Editing a minibinder against a Nitrosomonas DUF3293 protein

The target was the DUF3293 domain-containing protein from Nitrosomonas.

Target sequence: MLRIGSQSKSVATLLQATGNQNAAYITACNPASQMVTPEENQSATIQLYKQLAGYSKHLYPGESIDPAGEWPAEAGFLALGIDLATARTIGHAFGQNAIIWMNTDAISRLVLLR

Starting binder sequence: MRPLEEVARRVKERLGIELIAEAVMAKVDSLEVYDRATKETLKRNIREARDGYELLKWLVIFLGAVRVEGFSEDDQ

All structures and outcomes here came from comparing computer predictions, and none was measured.

Step 1 made the binder edits Arg50Lys and Glu54Ala, and predicted affinity fell relative to the starting design. Glu54, on the binder's fourth helix, had formed a salt bridge with target Arg114 and rested against target Ser33, whereas alanine only grazed the serine. Lysine at loop position 50 did not keep the arginine's hydrogen bond to the backbone of target Ala32. Either polar loss could have mattered, and both edits were dropped.

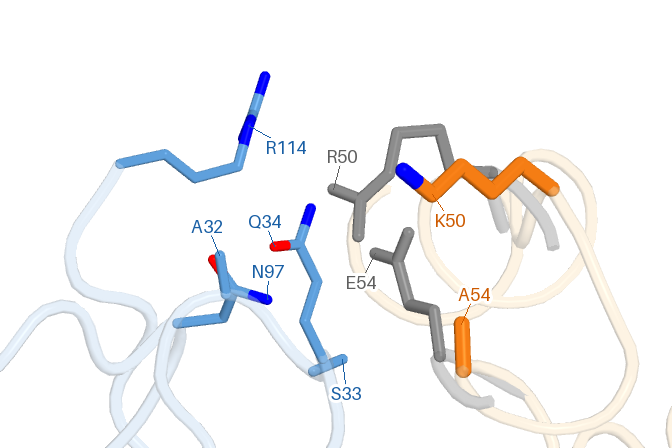
Glu54Ala and Arg50Lys near target Ala32, Ser33 and Arg114, with old side chains in gray, new ones in orange and target residues in blue. Here and below, any dashes link polar atoms that lie close in one sampled model; the description keeps to bonds found in a majority of the models.

Step 2 paired Glu54Lys with Phe71Ile and ranked lower than the starting design, which stayed in place. Reversing the charge at binder position 54 removed the salt bridge to target Arg114. In the binder's tail loop, Phe71 had spread across target Ser10, Leu14, Tyr60 and Leu78, but the smaller isoleucine reached only Leu14 and Tyr60. A broad ring may cover this largely hydrophobic patch better.

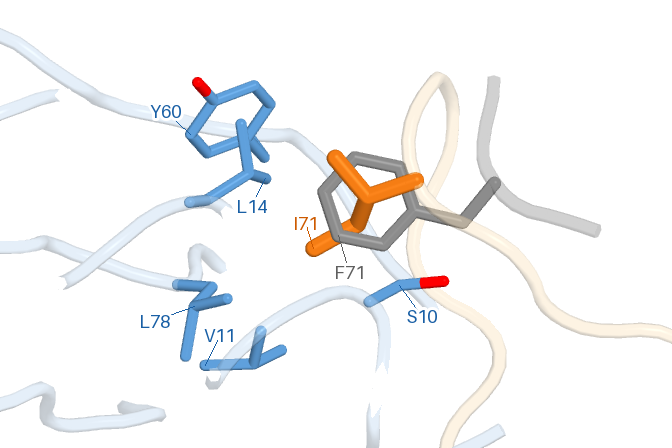
Phe71Ile beside target Ser10, Leu14, Tyr60 and Leu78.

Step 3 introduced Glu13Ala and Ala65Tyr, and predicted affinity rose. Position 65 lay on a binder strand paired, backbone to backbone, with target Ile65. Tyrosine preserved that hydrogen bond and the contacts with target Met1 and Arg3, and also lay against target Ile65 and Pro67. Binder position 13, in the first helix, had no stable contact in either form, so the added ring was the likelier cause. Both edits were carried forward in the best design so far.

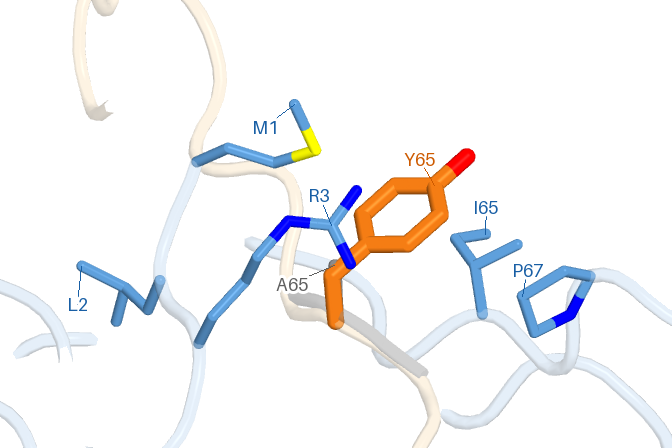
Ala65Tyr beside target Met1, Arg3, Ile65 and Pro67.

Step 4, Val66Ala with Asp75Thr, was computed to be unfavorable and was not kept. On the binder strand, alanine retained the backbone hydrogen bond to target Leu2 and still touched target Leu2 and Tyr25, but it no longer reached target Ser64. Binder position 75 held no lasting contact before or after, which suggests that the smaller side chain at 66 left its site underfilled.

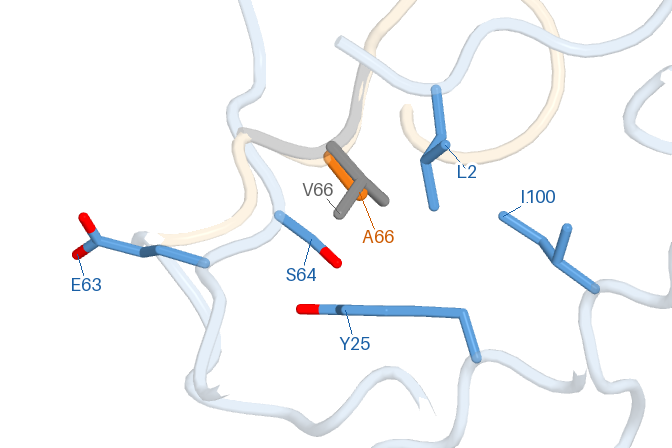
Val66Ala among target Leu2, Tyr25 and Ser64.

Step 5 combined Tyr34Trp, Glu54Asp and Val66Ile, and predicted affinity decreased sharply. Tryptophan in the binder loop touched target Ile4, Arg109 and Leu110 but gave up the tyrosine's hydrogen bond to the Leu110 backbone. Binder Asp54 kept the salt bridge to target Arg114 and added hydrogen bonds to target Ser33 and Asn97, while Ile66 had the same partners as valine. With so much preserved, the contacts did not explain the size of the drop. The edits were discarded.

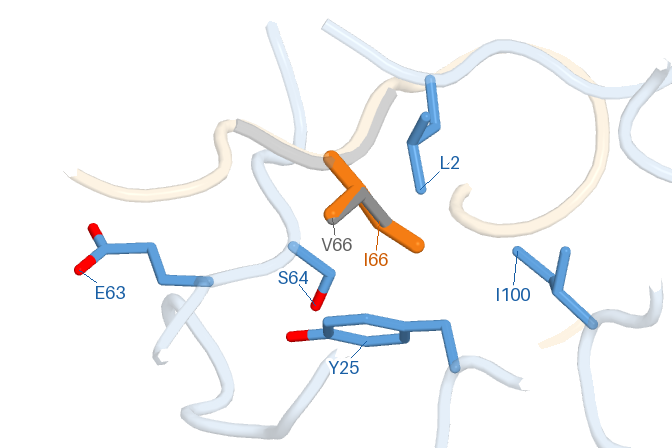
Val66Ile with target Leu2, Tyr25, Ser64 and Ile100.

In step 6, Asn45Gln and Gly64Gln ranked far lower than the best design so far and were rejected. The variant could not be placed reliably on the target, so its contacts were unknown. Asn45, on the binder's third helix, had touched target Leu112 and hydrogen-bonded to target Arg114, and binder Gly64 had sat just before the strand. Glycine allows backbone shapes that other residues resist, so replacing it may have strained the loop, though the longer amide at 45 could also have been responsible.

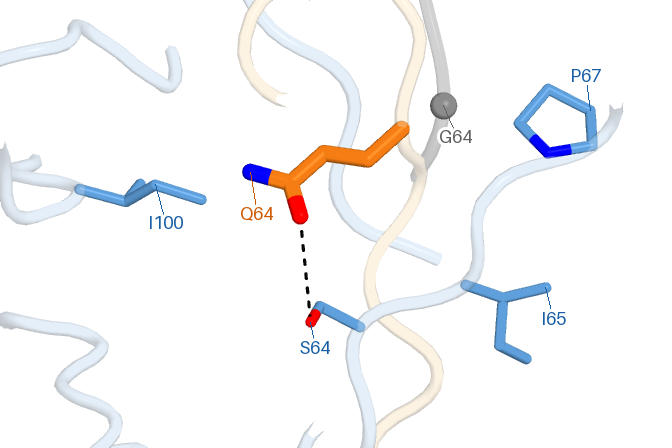
Gly64Gln near target Ser64, Ile65 and Pro67.

Step 7 tried Leu31Glu, Tyr65Leu and Val66Met, and the variant was predicted to bind much more weakly. Glutamate in the binder loop lost the leucine's hydrophobic contact with target Ile4. On the strand, Leu65 kept its backbone hydrogen bond but no longer lay against target Met1 or Ile65, while binder Met66 extended to target Ile100. That extra reach apparently did not offset the losses, and none of the edits was retained.

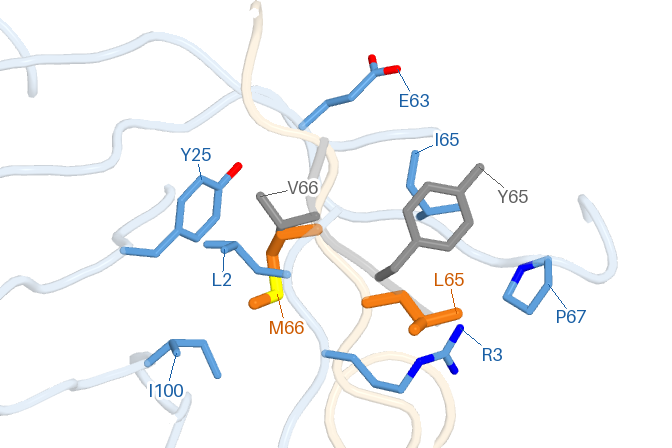
Tyr65Leu and Val66Met near target Leu2, Arg3, Ile65, Pro67 and Ile100.

With Val33Asn and Lys39Arg in step 8, predicted affinity fell. The binder's loop valine had nestled against target Gly5 and Arg109, whereas asparagine only brushed target Ile107 and Arg109. Binder position 39 made no stable contact with either side chain, so the likelier cost was putting a polar amide where a compact nonpolar group had fitted. Both edits were set aside.

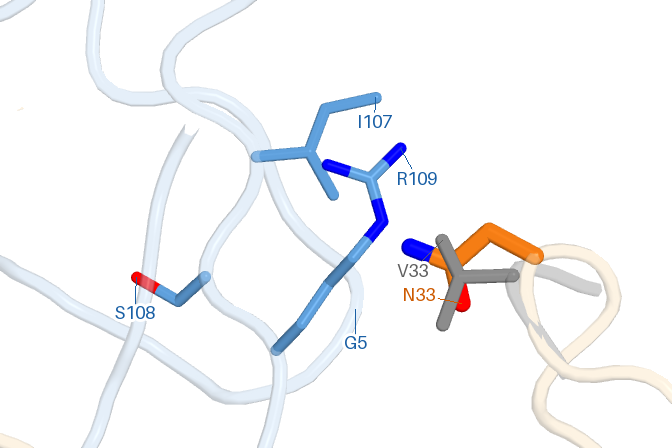
Val33Asn near target Gly5, Ile107 and Arg109.

Step 9, Glu54Arg with Ile61Val, was computed to be strongly unfavorable and was dropped. Arginine replaced the salt bridge to target Arg114 with a nearby positive charge, a plausible source of repulsion. Further along the same binder helix, valine still touched target Leu110, though with less hydrocarbon to bury. Other binder residues also lost contacts with target Asn97, Arg109 and Leu112.

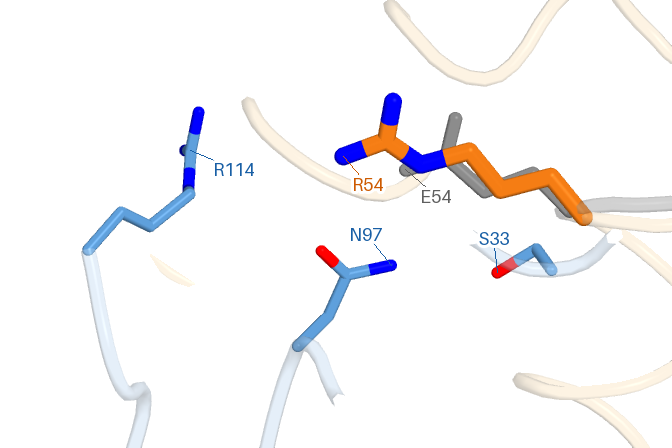
Glu54Arg beside target Ser33, Asn97 and Arg114.

Step 10 made Leu42Val and Tyr53His, leaving predicted affinity about the same. Valine on the binder's third helix still met target Leu112, and histidine on the fourth still met target Trp71. Each edit preserved the general character of its side chain, aliphatic or aromatic, which may explain the tolerance. Binder Tyr65 lost touch with target Pro67 at no evident cost. The best design so far was unchanged.

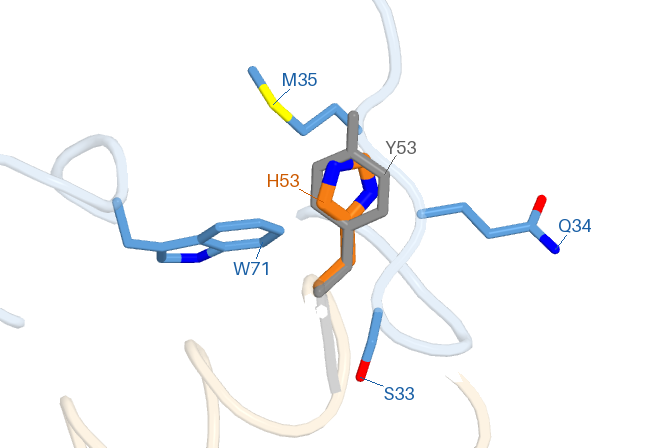
Tyr53His near target Ser33, Met35 and Trp71.

Step 11 brought in Leu42Lys and Asp74Asn, and the design ranked much lower. No dependable bound arrangement emerged, and the edits were abandoned. Binder Asp74 had only skimmed target Ser10, while Leu42 had leaned on target Leu112. Since valine had been tolerated at 42, placing a charge against that leucine was the more plausible problem.

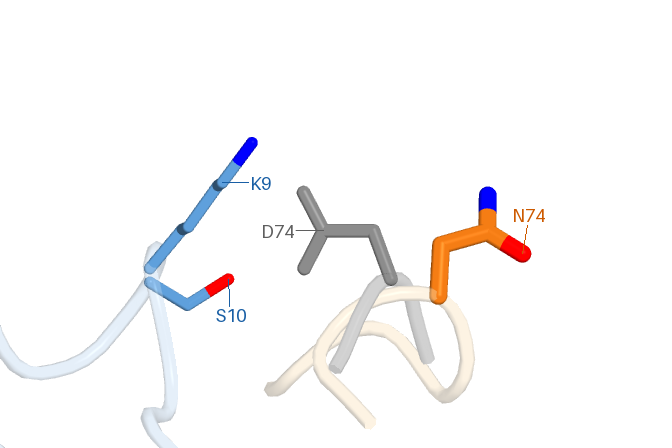
Asp74Asn beside target Lys9 and Ser10.

Step 12, Val66Tyr with Val68Leu, ranked about level with the best design so far and was not adopted. Tyrosine kept the valine's partners and added target Ile100, and leucine, just past the binder strand, added target Tyr25. Meanwhile, binder Phe71 parted from target Leu78 and binder Val33 from target Arg109, so gains and losses may have canceled. Room for a tyrosine at 66 argued against blaming size alone for the earlier results with isoleucine and methionine.

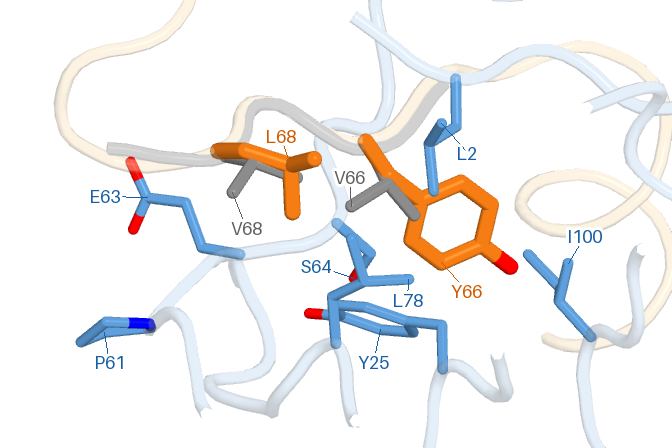
Val66Tyr and Val68Leu among target Leu2, Tyr25, Leu78 and Ile100.

Step 13 joined Arg36Glu, Leu59Thr and Glu73Ala, and predicted affinity increased. These positions, in the binder's third helix, fourth helix and tail, had no stable target contact before or after, so the effect was presumably indirect. Binder Tyr34 now met target Ile4, Thr41 met target Leu112, and Lys57 settled against target Glu74. Some contacts disappeared, including binder Leu31 with target Ile4 and the hydrogen bond from Tyr34 to target Leu110. No single edit could be credited, and all three entered the best design so far.

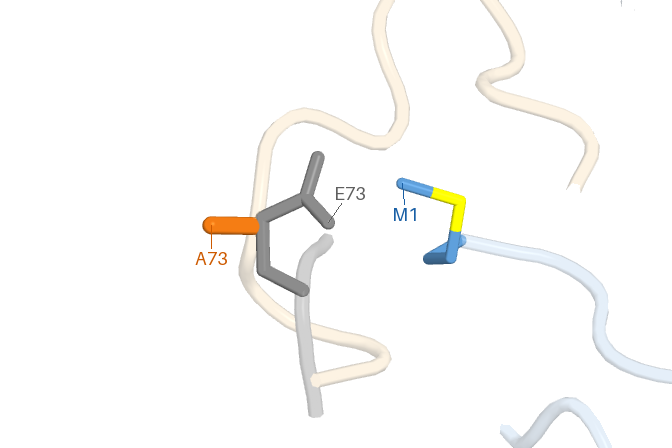
Glu73Ala shown with target Met1.

After Tyr53Ile and Trp58Thr in step 14, predicted affinity fell steeply. Both edits removed rings from the binder's fourth helix. Ile53 stayed against target Trp71 and traded target Met35 for Ser33. Binder Trp58 had covered target Asn97 and Leu112, but the much shorter threonine held no lasting contact, and binder Thr41 also lost Leu112. Removing the indole probably mattered more, although it was not tested alone. Neither edit was kept.

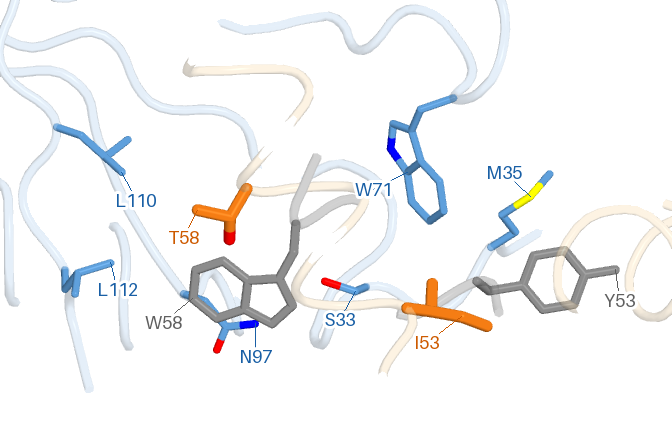
Tyr53Ile and Trp58Thr near target Met35, Trp71, Asn97 and Leu112.

Step 15 introduced Ile20Thr and Glu69Pro, and the design was predicted to bind much more tightly. Binder loop position 20 had no stable contact in either form. Proline, which lacks an amide hydrogen, gave up the backbone hydrogen bond to target Pro61 and only brushed target Pro61 and Gly62.

The gains appeared elsewhere: binder Met1 reached target Met35, binder Arg2 formed a salt bridge with target Glu70, and binder Val7 touched that same glutamate. The fourth helix lost some contacts, including Tyr53 with target Trp71 and Glu54 with target Ser33. The loop edits may have shifted the binder and brought its N-terminal region into play, but their own contacts did not explain the result. Both became part of the best design so far.

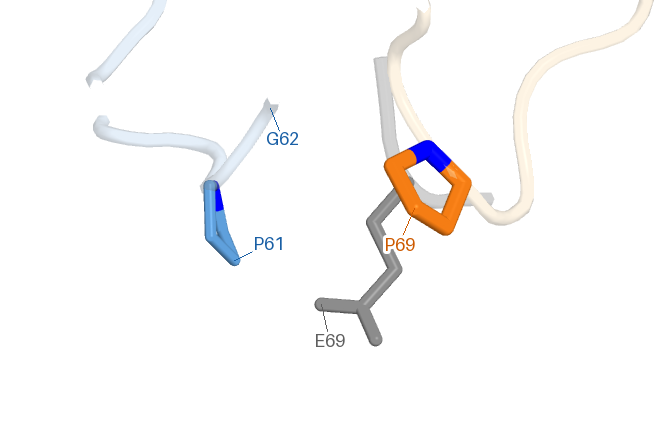
Glu69Pro beside target Pro61 and Gly62.

Step 16, Tyr65Glu with Asp74Val, was computed to be highly unfavorable and was discarded. Glutamate on the binder strand gained a salt bridge to target Arg3 but stopped covering target Ile65, although the backbone hydrogen bond survived. In the tail, valine lost the aspartate's contact with target Lys9. As with leucine in step 7, losing the ring's cover of Ile65 accompanied a large drop, though again another edit could have contributed.

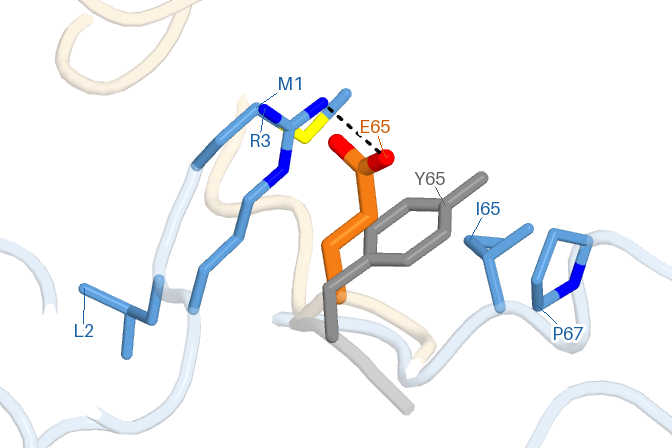
Tyr65Glu with target Met1, Arg3 and Ile65.

Step 17 tested Val68Trp and Gln76Thr, and predicted affinity decreased. Binder Val68 had touched target Leu2, whereas tryptophan lay against target Ser10, Val11, Leu14, Tyr60 and Leu78. Much of that patch was already served by binder Phe71, so the indole may have crowded it while leaving Leu2 less covered. The binder's terminal residue, 76, had no stable partner either way. The edits were not retained.

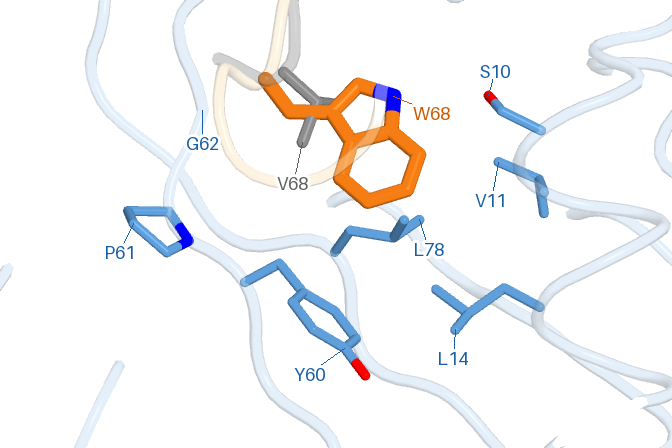
Val68Trp among target Ser10, Val11, Leu14, Tyr60 and Leu78.

Step 18 combined Met1Phe with Trp58Thr and ranked far lower, so it was rejected. The prediction gave no trustworthy placement from which to read new contacts. Previously, binder Met1 had touched target Met35, and binder Trp58 had covered target Asn97 and Leu112. Another large drop involving Trp58Thr strengthened the case for the tryptophan, without clearing the phenylalanine.

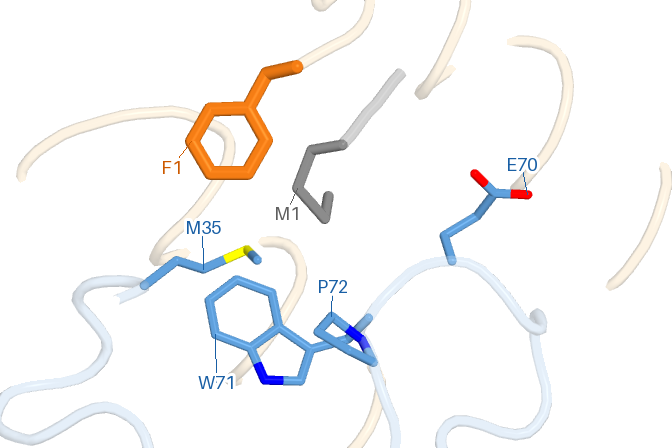
Met1Phe, laid onto the earlier design's pose, near target Met35, Glu70, Trp71 and Pro72.

The best design overall came from step 15 and was predicted to bind far more tightly than the start, in a confidently modelled complex. It carried Glu13Ala, Ile20Thr, Arg36Glu, Leu59Thr, Ala65Tyr, Glu69Pro and Glu73Ala.

Final binder sequence: MRPLEEVARRVKARLGIELTAEAVMAKVDSLEVYDEATKETLKRNIREARDGYELLKWTVIFLGYVRVPGFSADDQ

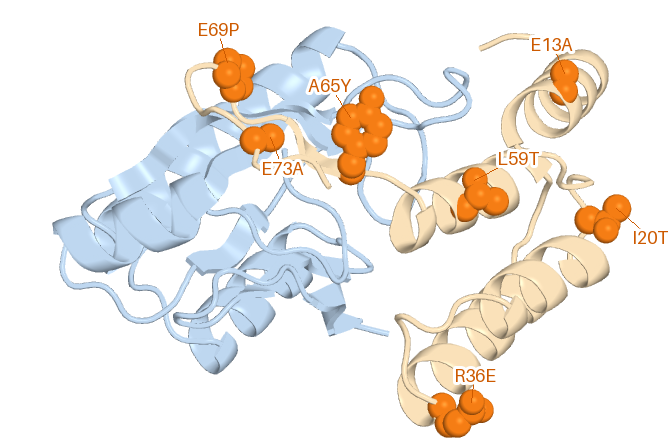
The whole final complex, with the target in pale blue, the binder in pale orange and side chains that differ from the start as orange spheres.

Taken together, the predictions favored a binder strand at positions 65 to 67 whose backbone paired with target Ile65, Leu2 and Glu63. They favored tyrosine at 65, lying over target Met1, Arg3 and Ile65, and valines at 66 and 68, although tyrosine and leucine together did about as well there. Proline at 69, tested only with threonine at 20, accompanied the largest gain, and phenylalanine at 71 covered target Leu14 and Tyr60.

On the binder's helices, the favored design had tryptophan at 58 and an aliphatic residue at 42 against target Leu112, Ile61 against target Leu110, Leu56 and Val60 against target Trp71, Asn45 hydrogen-bonded to target Arg114, and Lys57 paired with target Glu74. Binder Arg2, Arg10 and Arg14 offered positive charge to target Glu70, while loop residues Val33 and Tyr34 covered target Ile4. Every variant that replaced binder Glu54 ranked lower, though its salt bridge was absent from the final model.

The predictions argued against positive charge at binder position 54, lysine at 42, asparagine at 33, small side chains at 58 or 66, glutamine at 64, tryptophan at 68, and loss of the ring at 65 or 71. Each of these is an inference from edits made in combination. Extra contacts at an edited residue did not reliably raise predicted affinity, while some favorable steps changed residues that hardly met the target at all.